# Binding a NADAR domain with a small helical protein

A leucine sits on a strand of the target, with two phenylalanines of the starting binder resting against it. Around it lie a second leucine, several loops and a helix carrying an arginine and a glutamine. The target is a NADAR domain-containing protein from the fungal order Russulales.

Target sequence: MPPAYGVQPVLISGYGPYDGFLHHSSYSILYEGELYPSALHLFEAMKFEDTRPDISARIRDTQSPDEVFAISREAENLTRPDWPSVAMDDVLYLKFRQHGHLRSMLLETGNAPLVYAEPNDHFWGEGHMGQGQNQLGQALMRVRDRLRAELSA

The starting design is a minibinder of 64 residues: SFEEKFRKSLQSMGDKLVELAQERRAAGASADEILRELDEAYQKETGKSLSPAVLEFFRQVIEQ

The predicted pose of the binder on its target:
């Protein structure tokens, strides 16, 4: 996504002030009565919540993001068949609704493009040489728009 | 199972508790007042106290 004239993109990484925007940051989410250690935990657990609740619980109870990925890869053939591509939007919306400081930070980015500056993640991040999909940044921008609209309601 | 009953019970209250906490914080209530109200509402509906982990979660989100 090219930057708009005069507007600098906000770069999101584990080493910057926006590290809390990351899907694997340690901001717990209360969902249907259970605490999930991060948005990544909830997103991956939701893949199995109807078909394999035991796998969903294993993911919820895992401590590290690396273990979340390991469990998800092990069970990838058991992902619910109707898994929506925009489920991360709902997960992040819940996160930013529950964590008011992060919500304020997100709204304060105005209309700046949001970019996950991770060369090794071509789906969620900008990927190598900026050729990635930046799906995390796009989801965050959609959540930012949704939260902004709720202020006008 | 017991875990399923507990999870289902907390599920119906979880959204209401988050909403109550946010409304009370916006009205200027202290964190300690809010946590007591959440625990009382939960006890009224379920007969059980909120777990320490859930109470700490609410404290963190209230004090952000």

All structures and binding outcomes here are computed predictions, not measurements. Each round makes one or more changes to the best design so far, the incumbent, and is compared with it. Changes always refer to binder residues.

## Helix 4, the tail and helix 1

Round 1 is L10R/F57L/Q64Y. On binder helix 1, L10 has no steady partner. F57 on helix 4 lies against target S28, L30, L35 and Q98, and Q64 at the tail hydrogen-bonds to target H99. Checked in silico, the trio looks like a downgrade. The variant cannot be placed reliably on the target. Shrinking the well-connected F57 is a plausible cause, but the three changes cannot be separated.

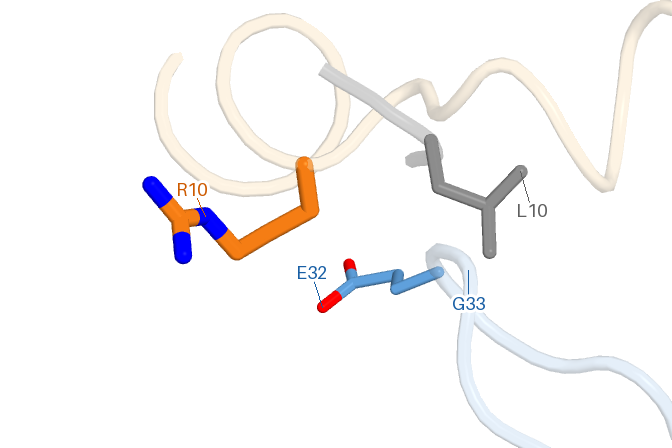
L10R laid onto the incumbent's pose, with the old side chain gray, the new one orange and target E32 and G33 blue. Only one of the repeated predictions is pictured each time, with dashes for its possible hydrogen bonds; the text counts only contacts that most of the models share.

Round 2 is R7Y, at a helix 1 position with no lasting target contact. If it goes ahead, the incumbent is predicted to be roughly matched as a binder. The tyrosine only grazes target D90, probably too lightly to matter, and the change is not kept.

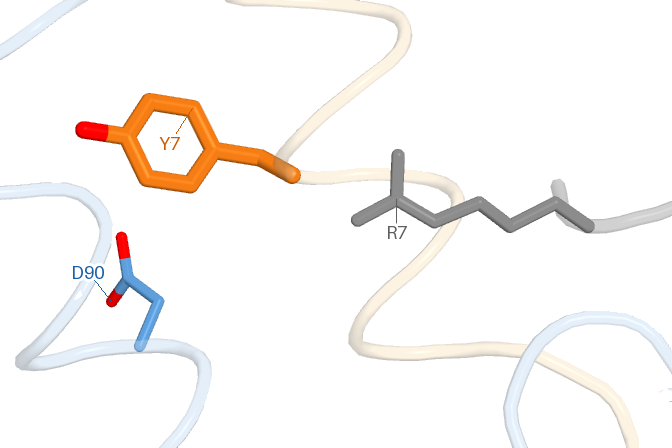
R7Y beside target D90, with the old binder laid onto the new pose.

Round 3 is F57L/F58L/Q64R. It replaces both phenylalanines that meet target L30, along with the glutamine bonded to target H99. Think of it as a predicted downgrade to binding. No dependable pose emerges. Leucine is still hydrophobic but may not fill the space of an aromatic ring, and the tail change could also contribute.

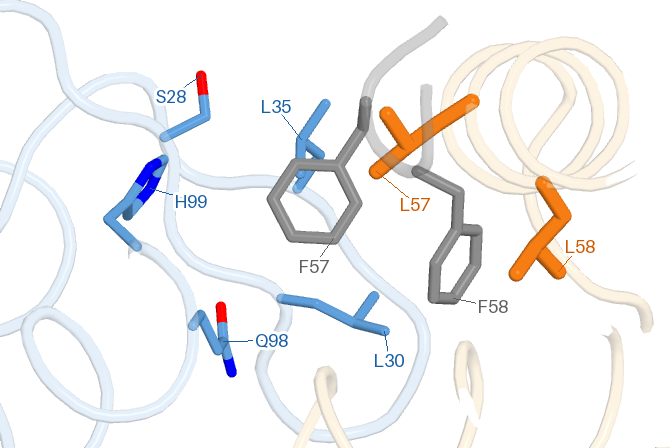
F57L and F58L with target S28, L30, L35, Q98 and H99.

Round 4, R7D/Q64D, puts acids in place of the unengaged R7 and of the tail's link to target H99. The model says this leaves the interface about as strong as before. D64 now hydrogen-bonds to the backbone of target G100 and H101, while binder V54 comes off target L35. The tail seems to trade one polar contact for another, and the starting design stays.

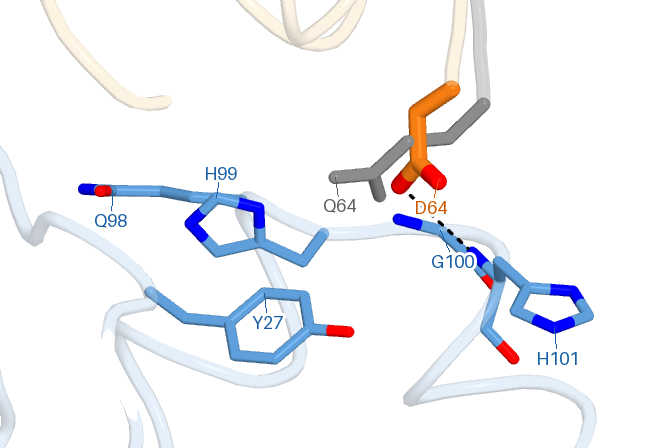
Q64D with target Y27, Q98, H99, G100 and H101.

Round 5 is A53I/V54T/V61G, all on helix 4. V54 rests on target L35, A53 just reaches it, and V61 brushes target Q98 and H99. The variant should, by prediction, bind less tightly than the incumbent. Its placement is uncertain. Threonine adds polarity at a nonpolar contact and glycine tends to loosen helices, so either could be responsible.

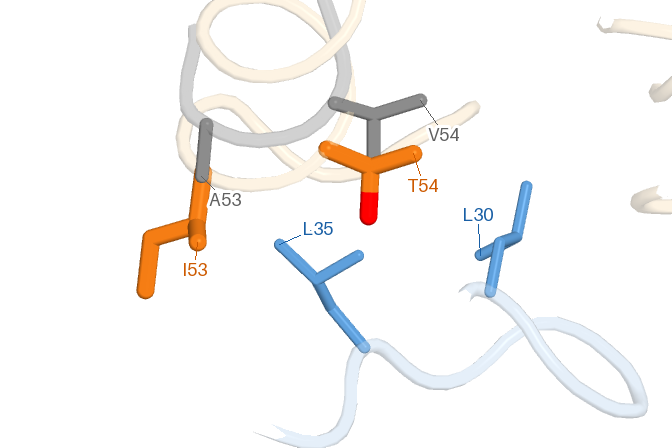
V54T and A53I near target L30 and L35.

Round 6 is S9Q/A53K/V61I. S9 on helix 1 has no steady partner, while A53 and V61 have only the light contacts just described. Here is what the set does to this binder: it raises predicted affinity greatly, and all three changes are carried forward.

Q9 hydrogen-bonds to the backbone of target L30 and E32 and lies against target Y31 and L94. I61 settles on target H99, while K53 still only skims target L35. Elsewhere on helix 1, F2 gains contact with target M46 and D90, and K5 forms a salt bridge with target E49. Glutamine reaches farther than serine, and its amide can both donate and accept hydrogen bonds, so it may anchor this helix. Its share of the gain is not isolated.

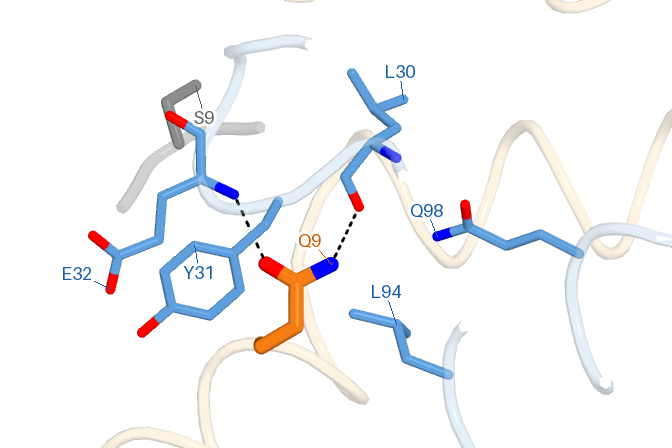
S9Q with target L30, Y31, E32, L94 and Q98, the old binder laid onto the new pose.

## Around target L30, R97 and Q98

Round 7 is Q9W/Q22Y/F57G. Q9 holds the backbone of target L30 and E32, Q22 on helix 2 bonds to the backbone of target R97, and F57 spans target L30 and L35. Checked in silico, this looks like a large downgrade. No trustworthy pose results. Losing both the amide at 9 and the ring at 57 could explain it, so the round says little about Y22 itself.

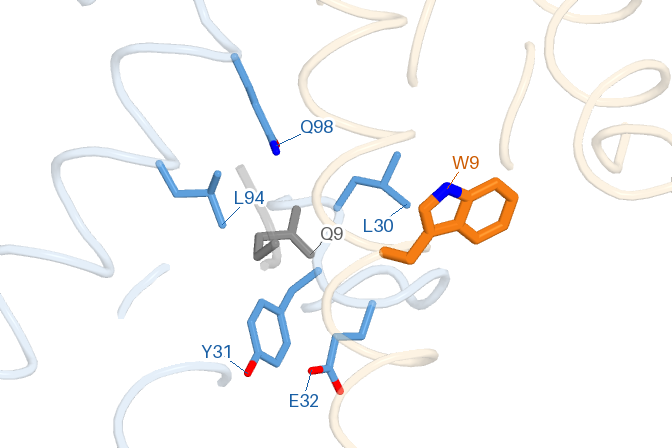
Q9W laid onto the incumbent's pose, with target L30, Y31, E32, L94 and Q98.

Round 8 is V18A, on helix 2, where the valine presses against target Q98. If it goes ahead, the incumbent is expected to remain the better binder by far. Alanine still touches that glutamine, but the pose shifts, parting binder F2 from target D90 and binder K5 from target E49. The valine's bulk may help seat the whole binder, which would explain why trimming it disturbs another helix.

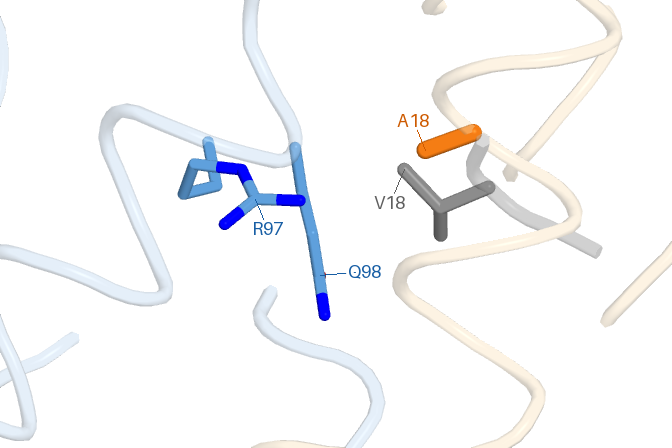
V18A next to target R97 and Q98.

Round 9 is K5A/Q9Y/V18E. K5 forms salt bridges with target E49 and D50, Q9 bonds to the target backbone, and V18 meets target Q98. Think of this as a severe downgrade to predicted binding. With no reliable pose, the cause is open: a positive charge, an amide and a nonpolar contact are all replaced together.

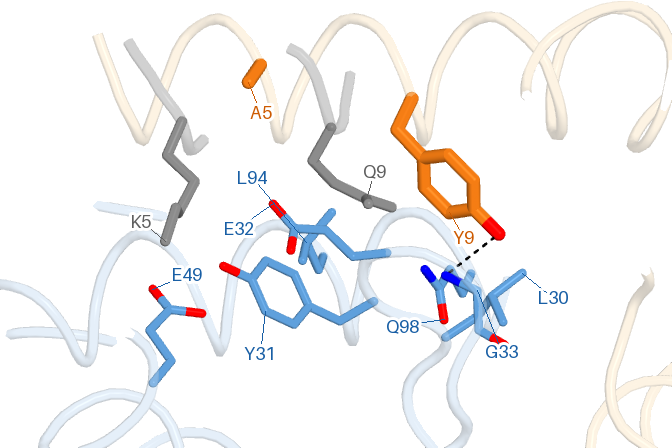
Q9Y and K5A with target residues including L30, Y31, E32, E49 and L94.

Round 10 is V18S, again replacing the valine on target Q98. The model says it weakens the interface. Serine keeps that contact, and binder V54 gains one with target L30. Reduced nonpolar bulk is a likely cost, although the contacts do not explain why serine fares less badly than alanine.

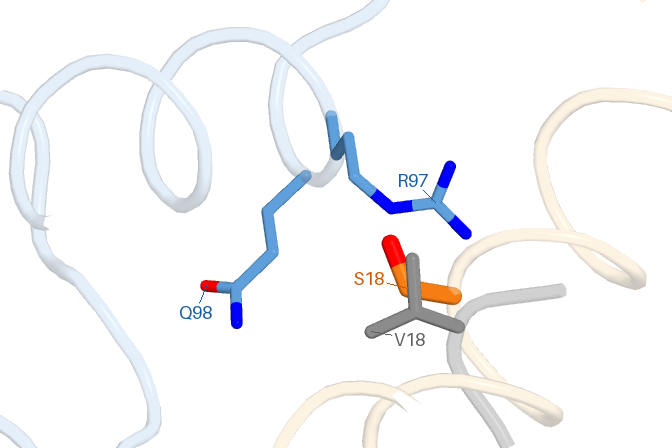
V18S next to target R97 and Q98.

Round 11, V18W/E19P, changes the same valine and its neighbour, which forms a salt bridge with target R97. This variant is expected to bind far less tightly than the incumbent. It finds no convincing pose. Proline removes the charge and probably distorts helix 2, so the tryptophan cannot be judged alone.

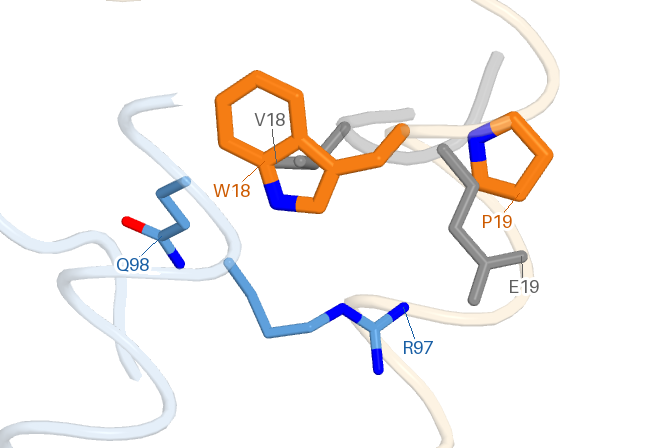
V18W and E19P with target R97 and Q98.

Round 12 is V54A, shortening the helix 4 side chain that rests on target L35. Here is what it does: it lowers predicted affinity sharply. The binder no longer has a well-defined placement. Contact with target L35 disappears harmlessly in round 4, so what matters may be the valine's bulk in this region more than that one pairing.

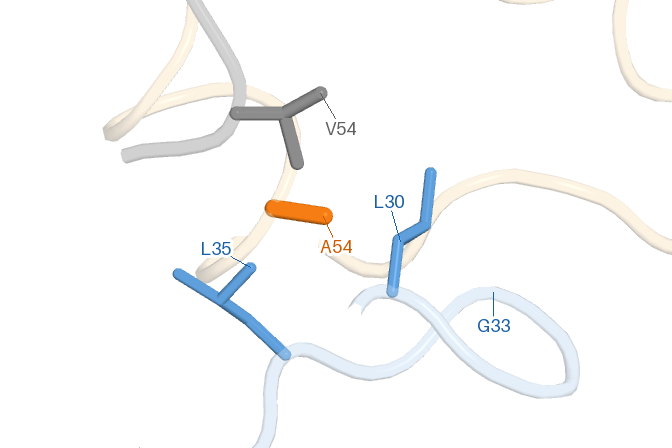
V54A near target L30, G33 and L35.

Round 13 is F57Q/Q64L. F57 covers target S28, L30, L35 and Q98, and Q64 both touches and hydrogen-bonds to target H99. Checked in silico, the pair looks like a major downgrade. Q57 scarcely reaches target L35, L64 has no steady partner, and the pose moves. Binder L10, D15 and Y42 pick up target R97, R103 and L30 respectively, but binder F2, K5 and Q9 each lose a contact. A polar amide probably suits the leucine patch poorly, though the tail change may share the blame.

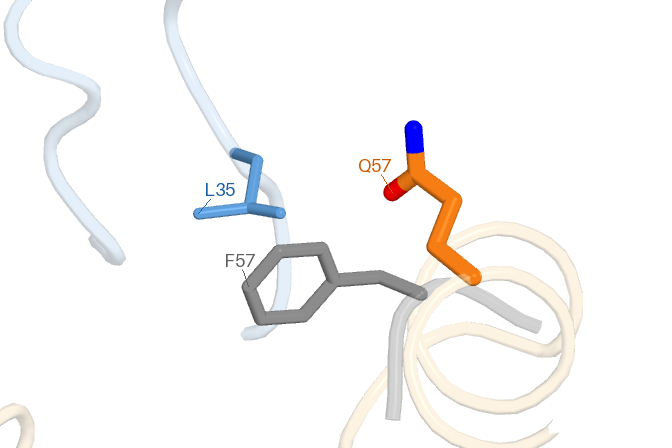
F57Q beside target L35, with the old binder laid onto the new pose.

## The faces of helices 1 and 2

Round 14 is K8R/Q22Y. K8 has no steady target contact, and Q22 hydrogen-bonds to the backbone of target R97. If the pair goes ahead, the incumbent is predicted to be outperformed, so both changes are kept. Y22 lies against target Q98 and G100 and hydrogen-bonds to their backbone. R8 has no lasting partner here, and binder K5 loses its packing against target E49. Tyrosine, offering both a flat ring and a hydroxyl, is the likelier contributor, but neither change is tested alone.

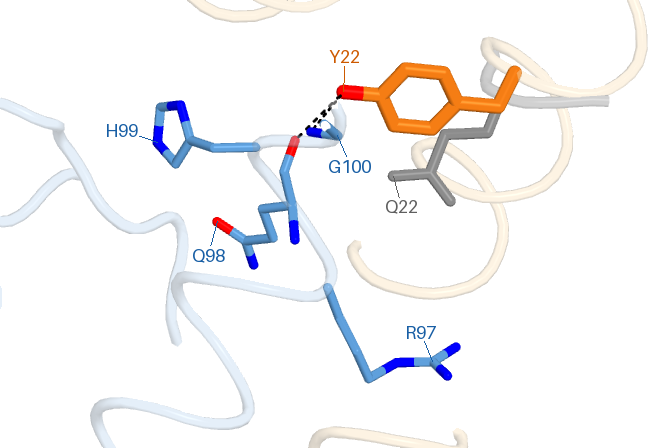
Q22Y with target R97, Q98, H99 and G100.

Round 15 is G14E, at a helix 2 glycine that only brushes target L30. Think of it as a large upgrade to predicted binding, and the variant becomes the incumbent. E14 lies along target L30 and E32 and hydrogen-bonds to the backbone of target E32 and G33. Binder K5 regains its packing on target E49, while binder V54 and Q64 lose theirs on target L35 and H101 respectively.

An acid beside target E32 may seem surprising, but a carboxylate can accept hydrogen bonds from backbone NH groups even at an acidic residue. Glutamate probably also fills space that glycine leaves empty, and it may steady the helix.

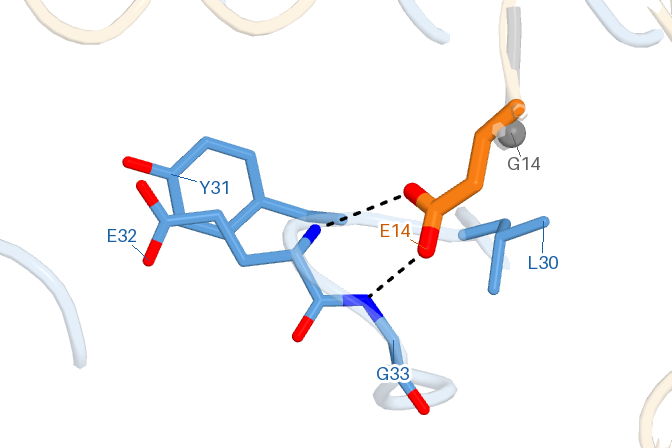
G14E with target L30, Y31, E32 and G33.

Round 16 is V18F, enlarging the side chain on target Q98. The model says the strength of the interface is essentially unchanged. F18 reaches target L30 as well as Q98, and binder L10 and F57 gain target R97 and H99 respectively. However, binder Y22 and F57 stop packing against target Q98, and binder K5 loses its salt bridge to target E49. Gains and losses appear to cancel, and valine stays.

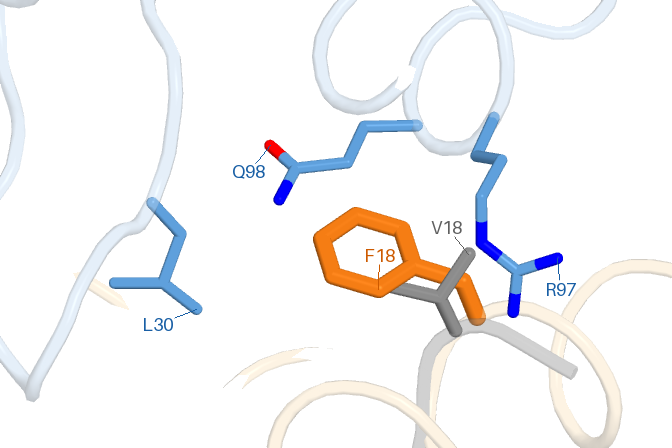
V18F with target L30, R97 and Q98.

Round 17 is K5Q/V18S, replacing the lysine paired with target E49 and D50 and the valine on target Q98. The variant should, by prediction, bind much less tightly than the incumbent. Q5 has no steady partner, and S18 only grazes target R97 and Q98. Binder F2 leaves target A87, and binder F6 leaves target V91 and L94. V18S alone costs less in round 10, which suggests that the lysine's charge matters, though that comparison involves an earlier incumbent.

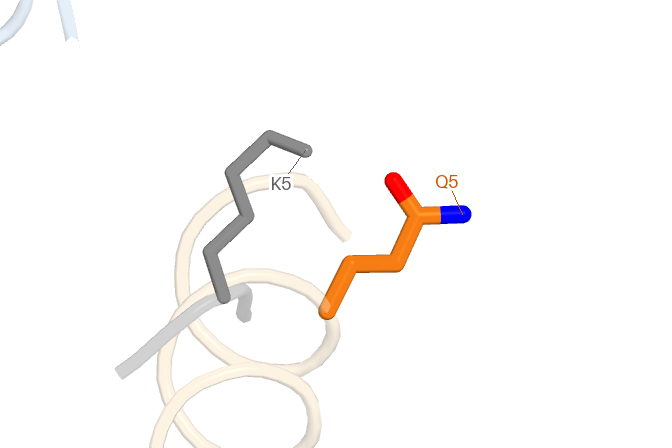
K5Q with the old binder laid onto the new pose and no target residue close enough to draw.

## The whole interface

The best design comes from round 15. It carries K8R/S9Q/G14E/Q22Y/A53K/V61I, has a confidently modelled interface, and is predicted to bind far better than the start.

Final sequence: SFEEKFRRQLQSMEDKLVELAYERRAAGASADEILRELDEAYQKETGKSLSPKVLEFFRQIIEQ

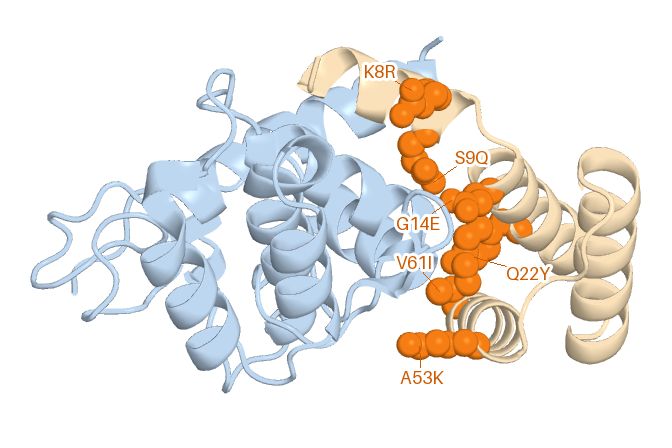
The final complex, with the target pale blue, the binder pale orange and the side chains that differ from the start as orange spheres.

The predictions favor side chains long enough to hydrogen-bond to the target's backbone while lying against its surface. Binder Q9 and E14 do this along target L30 to G33, and binder Y22 does it at target Q98 and G100. Only E14 shows its benefit as a single change.

They also favor nonpolar bulk over target L30, L35, Q98 and H99, supplied by binder V18, V54, F57, F58 and I61. At binder position 18, valine and phenylalanine serve about equally. On helix 1, the rings of F2 and F6 cover a second patch around target M46 and D90.

Complementary charges complete the modelled interface. Binder K5 pairs with target E49 and D50, binder D15 and E19 with target R97, and, in the final complex, binder R8 with target E32. Binder position 7 appears tolerant, and the tail accepts aspartate in the pair tested.

The predictions argue against shrinking binder V18 or V54. Less directly, because these changes come in groups, they also discourage removing the ring at 57 or the charge at 5, placing a large aromatic at 9, and introducing proline or glycine into the helices that face the target.